# Substitutions in a minibinder against quinol monooxygenase YgiN

The target is quinol monooxygenase YgiN from Micrococcales.

Target sequence: MTVALYAEFTATPGNLERVRTLIDEFAGVVRAEPGNIRFDAHSVEAHPASIFVYELYRDPAAFEAHLAAPAGAVFNRALTDLVEGGGSTLTMLAPVSISL

Starting binder: MLTKKEELKNKLLDIYNSSPEGEENKDAPKSIKEELSDKDAIKKDLKEVVKELKEEKGIEVFYTLLIKGDKVYIIVAFNAI

All structures and binding outcomes here are computed predictions, with no measurements behind them.

## K26→R/V50→M

Binder residues K26, in helix 2, and V50, in helix 3, make no lasting contact with the target. With K26→R/V50→M, the binder's predicted hold tightens, and this mutant becomes the incumbent. R26 remains out of contact, M50 grazes target T80, and binder Y63 now rests against target G86 and G87. Methionine's longer reach may help, though neither substitution is tested alone.

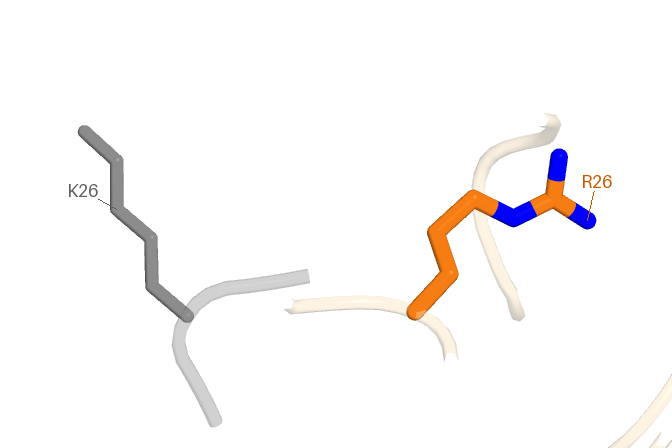
K26→R, with the old side chain (gray) overlaid on the new (orange) and no target residue (blue in other close-ups) near enough to draw. Each close-up shows one of several predicted models, with close polar atoms joined by dashes; the description keeps to bonds found in a majority of the models.

## P29→F/F62→D

The binder's loop residue P29 touches target A68, while F62, in strand 2, lies against target N76 and R77. Computationally, the mutant binds far less favorably than the incumbent. It finds no reliable pose, so contacts cannot tell us which substitution is responsible.

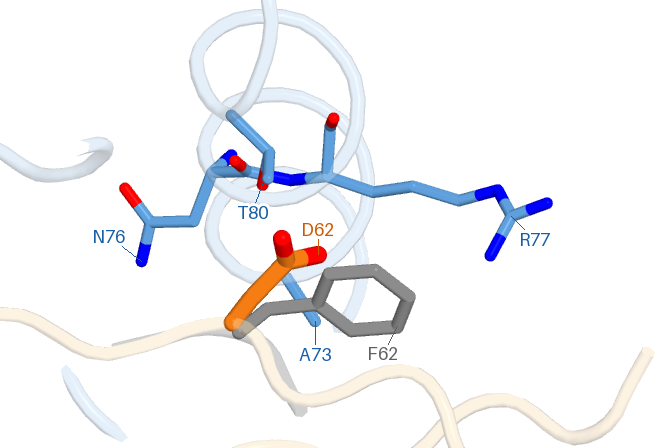
F62→D, overlaid on the earlier pose beside target A73, N76, R77 and T80.

## D27→N/F62→G

Binder D27, in helix 2, has no steady partner, and F62 covers target N76 and R77. The mutant's affinity is estimated to be higher than the incumbent's, so both substitutions are kept.

N27 meets target P70, while G62 only brushes target N76, R77 and T80. Binder M50 now packs against target T80 and binder E60 against target R77, although binder I67 leaves target T91. Removing the ring may let its neighbors close in on this target helix, but the N27 contact could matter too.

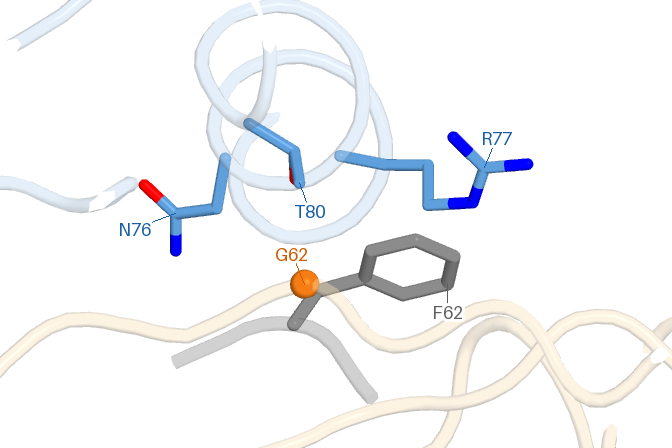
F62→G, with target N76, R77 and T80.

## T64→H/I67→H

In binder strand 2, T64 hydrogen-bonds to target S88 and touches N76 and L90. Binder I67 leans on target T89 and pairs its backbone with L90 and M92. The mutant's modelled grip is much looser than before.

H64 hydrogen-bonds to target N76 and S88 and reaches F75, but loses the bond to the S88 backbone. H67 keeps the pairing, yet both it and binder L65 lose target T89. The histidines may fit the paired strands poorly, and a new salt bridge from binder K33 to target E64 does not compensate.

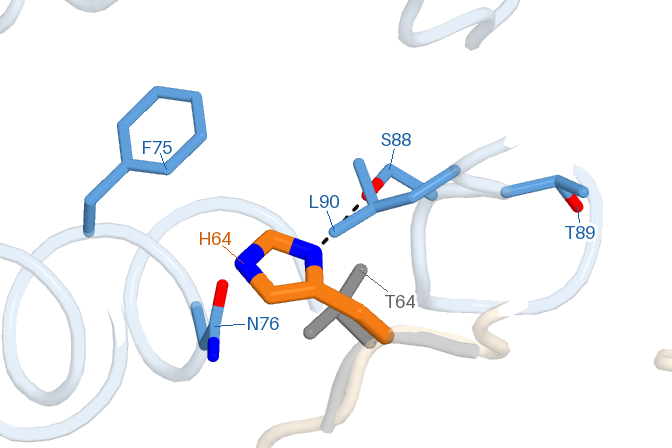
T64→H, with target F75, N76, S88, T89 and L90.

## P29→I/T64→H

Binder P29 sits on target A68, and T64 bonds to target S88. With P29→I/T64→H, the predicted hold loosens sharply. I29 keeps target A68 and adds A73, while H64 bonds to target N76 and merely touches S88. Both H64 mutants lose the bond to the S88 backbone, which makes histidine the likelier culprit.

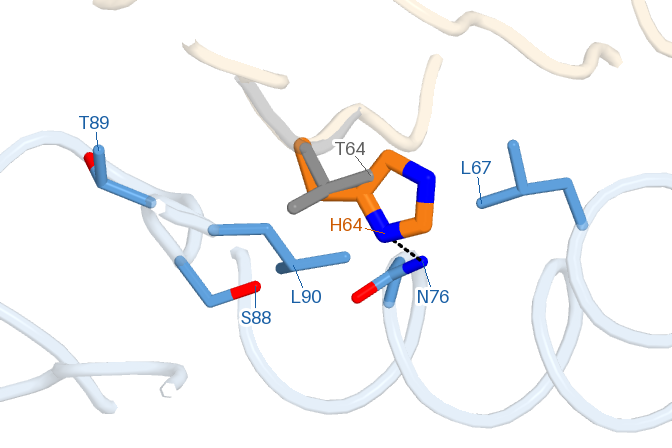
T64→H, with target L67, N76, S88, T89 and L90.

## S19→I/I67→V

Binder S19 lies in a loop without steady target contact; I67 touches target T89 and pairs with L90 and M92. In the calculation, this mutant binds more favorably than the incumbent and replaces it.

I19 makes no contact, and V67 keeps the backbone pairing while giving up T89. Near the binder's C-terminus, the backbones of N79 and A80 gain hydrogen bonds to target R77, and A80 meets target A73. Valine, smaller but still suited to a strand, may let the binder seat better, though an indirect effect of I19 is possible.

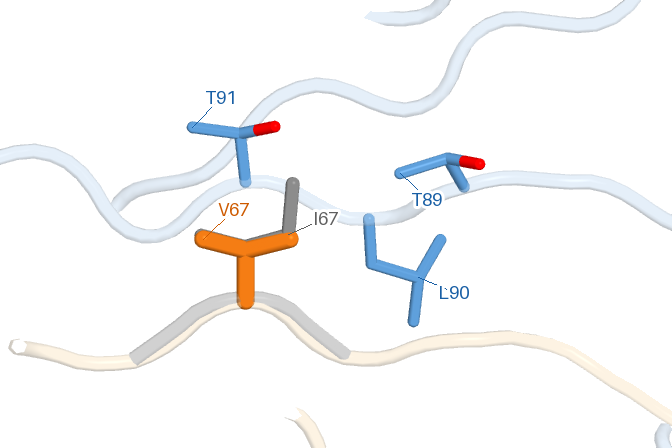
I67→V, with target T89, L90 and T91.

## E60→K/L66→P

The binder's loop residue E60 forms a salt bridge with target R77, and L66, in strand 2, packs against target F63, L90 and M92. Estimated affinity is far lower than the incumbent's, and no dependable pose emerges. Either change could explain it: lysine should repel R77, and proline tends to distort a strand.

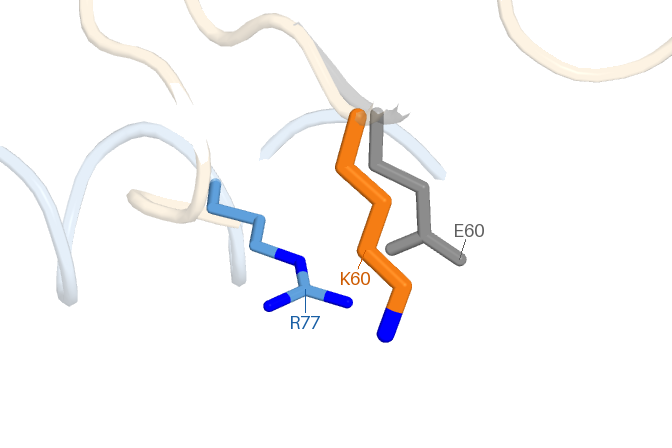
E60→K, overlaid on the earlier pose beside target R77.

## L65→K/L66→F

Binder L65 pairs its backbone with target S88 and L90 and touches T89, while L66 occupies the target's hydrophobic F63, L90 and M92 patch. The predicted grip is far looser than before, with no convincing placement of the binder. Phenylalanine may crowd the patch, or lysine may bring charge where leucine packs better.

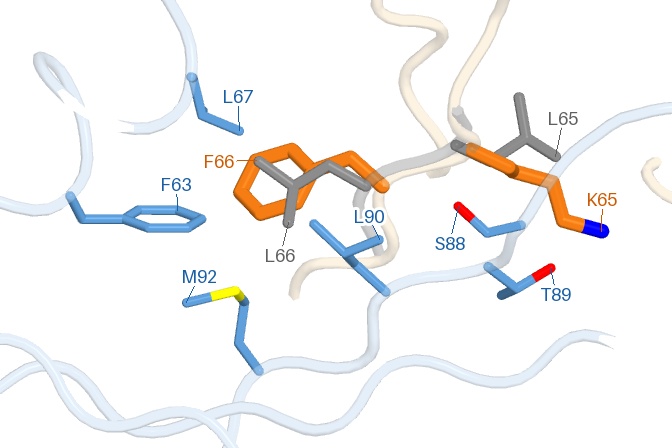
L65→K/L66→F, with target F63, L67, S88, T89, L90 and M92.

## E60→Q/V67→W

Binder E60 offsets the charge of target R77, and V67 makes backbone bonds to target L90 and M92. With E60→Q/V67→W, the computed hold loosens greatly.

Q60 hydrogen-bonds to R77 without the salt bridge, and W67 retains the pairing. The binder shifts, separating its L66 from target F63, its N79 from target R77 and its A80 from target A73. Lost charge and added bulk are both plausible causes.

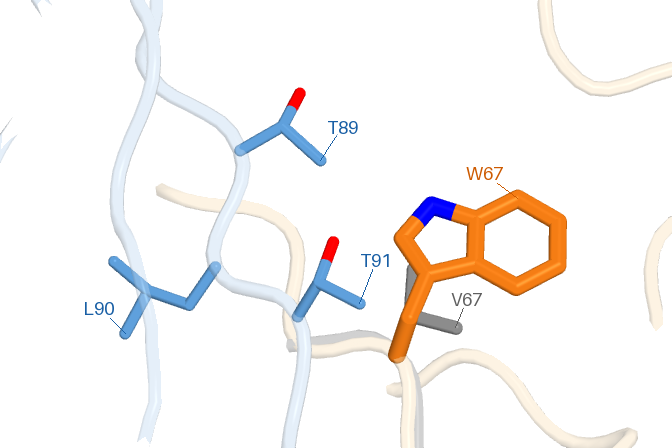
V67→W, with target T89, L90 and T91.

## Y63→F/L65→I

Binder Y63, in strand 2, hydrogen-bonds to the backbone of target G85 and lies over G86 and G87; binder L65 contacts target S88, T89 and L90. Computationally, the mutant compares very unfavorably with the incumbent.

I65 preserves leucine's contacts. Binder F63 still covers the glycines but cannot bond to G85, and the binder's tail loses its bonds to target R77 and its packing against V74. The missing hydroxyl is the simplest explanation, although branching at position 65 could contribute.

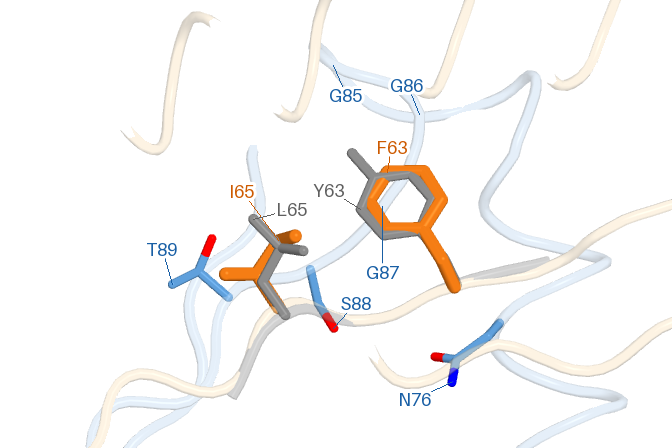
Y63→F/L65→I, with target N76 and G85 through T89.

## V61→L/G62→D

In binder strand 2, V61 grazes target T80, and G62 lightly touches target N76, R77 and T80. The mutant's affinity is estimated to fall far below the incumbent's.

L61 still only grazes T80, while D62 presses against N76 and R77. The pose moves, breaking the bonds from binder T64 to target S88 and from binder N79 to target R77. Despite its complementary charge, aspartate may wedge the partners apart.

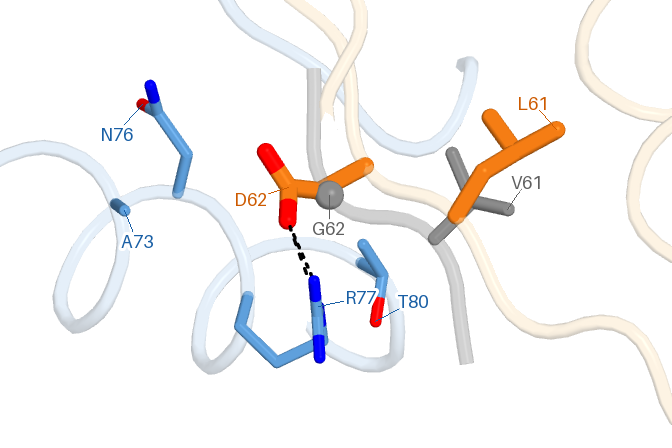
V61→L/G62→D, with target A73, N76, R77 and T80.

## G62→P/A77→G

Binder G62 skims target N76, R77 and T80, and binder A77, in strand 3, just reaches target A73. The modelled grip is much weaker than before.

P62 brushes target T80 and G86, and G77 has no steady contact. In the shifted pose, binder M50 leaves target T80, and binder E60 trades its salt bridge for a place near the like-charged target D81. Proline may bend strand 2, while glycine may destabilize strand 3.

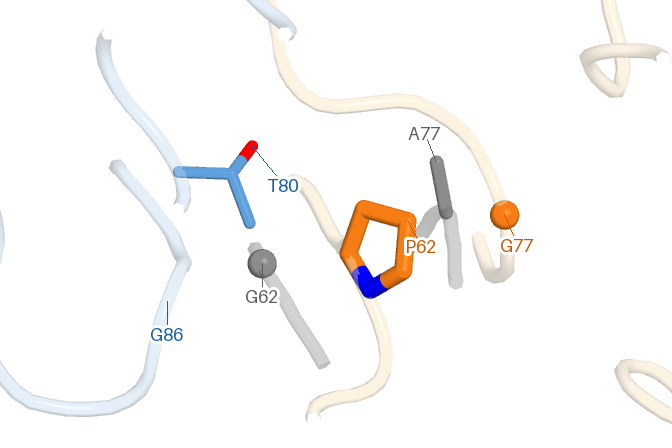
G62→P/A77→G, with the old binder overlaid on the new pose beside target T80 and G86.

## P29→R/L66→Y

Binder P29 contacts target A68, and L66 sits among target F63, L90 and M92. With P29→R/L66→Y, the predicted hold loosens, though less drastically than in the preceding mutant. R29 moves to target L67, and Y66 keeps F63 and M92 but loses L90. A flat, polar-tipped ring probably matches this patch less well than leucine, although R29 may share the cost.

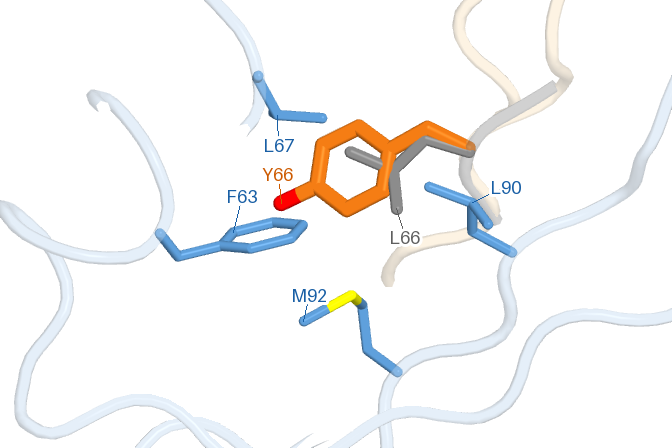
L66→Y, with target F63, L67, L90 and M92.

## Y63→F/V67→P

Binder Y63 bonds to target G85, and V67 pairs with target L90 and M92. The mutant is computed to bind far less well than the incumbent and has no trustworthy pose. Proline lacks the amide hydrogen that this pairing needs, which probably compounds the loss of the tyrosine hydroxyl.

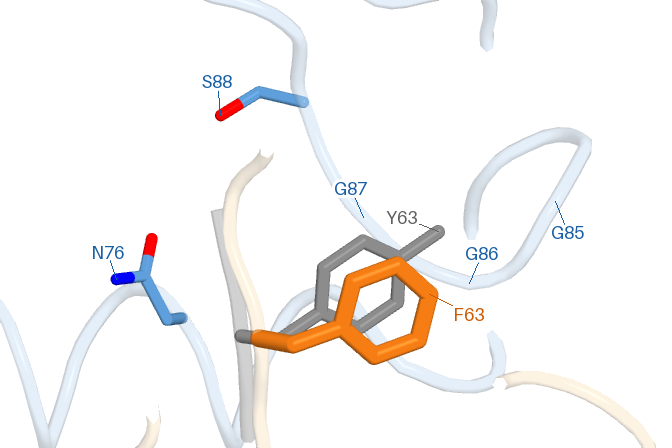
Y63→F, overlaid on the earlier pose beside target N76 and G85 through S88.

## T64→I/I75→F

Binder T64 hydrogen-bonds to the side chain and backbone of target S88, and I75, in strand 3, touches target L67. Predicted affinity is much lower than the incumbent's.

Binder F75 keeps the L67 contact. I64 packs against target N76 and L90 without bonding to S88, and the binder's tail loses its bonds to target R77. As with histidine, packing seems a poor replacement for threonine's hydroxyl, though the new ring may also hurt.

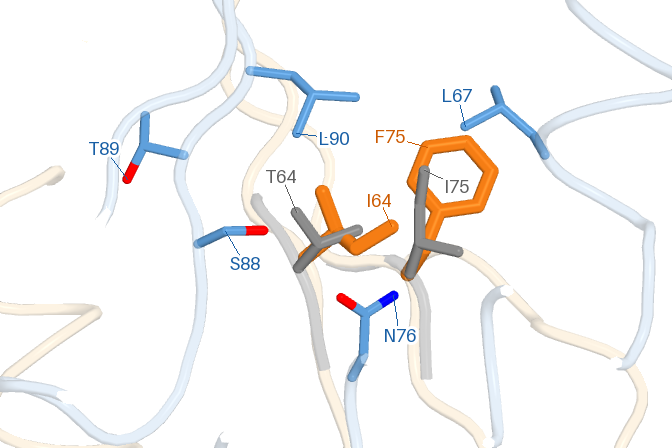
T64→I/I75→F, with target L67, N76, S88, T89 and L90.

## G58→K/V67→P

The binder's loop residue G58 has no regular target partner, while V67 makes backbone bonds to target L90 and M92. The expected grip is far looser than before, and the binder again cannot be placed reliably. Since both P67 mutants behave this way, broken strand pairing is the likely cause.

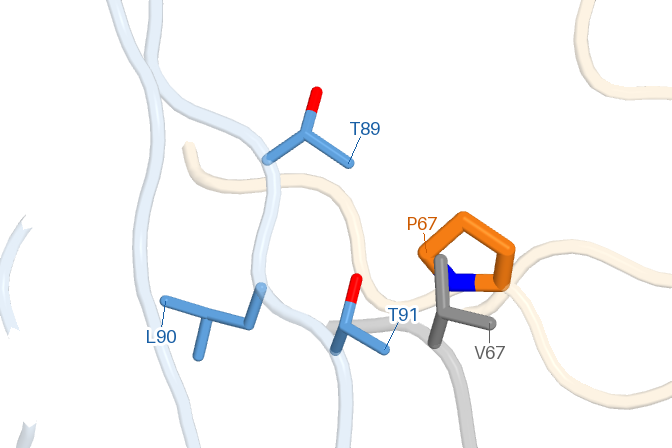
V67→P, with target T89, L90 and T91.

## The design carrying S19→I/K26→R/D27→N/V50→M/F62→G/I67→V

This incumbent is the best design overall. Its interface is modelled with confidence, and it is predicted to bind far better than the starting binder.

Final binder: MLTKKEELKNKLLDIYNSIPEGEENRNAPKSIKEELSDKDAIKKDLKEVMKELKEEKGIEVGYTLLVKGDKVYIIVAFNAI

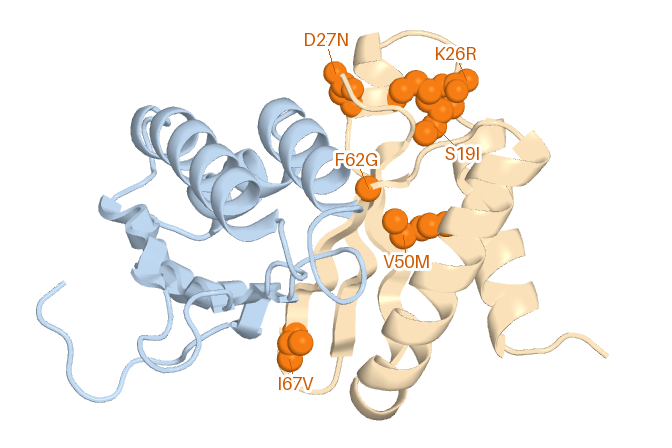
The final complex, with the target pale blue, the binder pale orange and the substituted side chains as orange spheres.

## What YgiN wants from a binder

The predictions favor a binder strand whose positions 65 and 67 pair with the backbone of target S88, L90 and M92. Because substitutions come in pairs, the side-chain preferences are inferences. Along that strand they point to tyrosine at 63 for target G85, threonine at 64 for target S88, leucine at 65 against target T89, leucine at 66 for the hydrophobic patch, and a compact valine at 67.

Beside the target's helix, they favor glycine at binder position 62, with M50 reaching target T80 and both E60 and the tail backbone engaging target R77. Binder P29, K68 and I75 add packing against target A68, M92 and L67, respectively.

They disfavor proline in the pairing strand, aspartate at 62, rings at 66 or 67, and loss of either the negative charge at 60 or the hydroxyls at 63 and 64.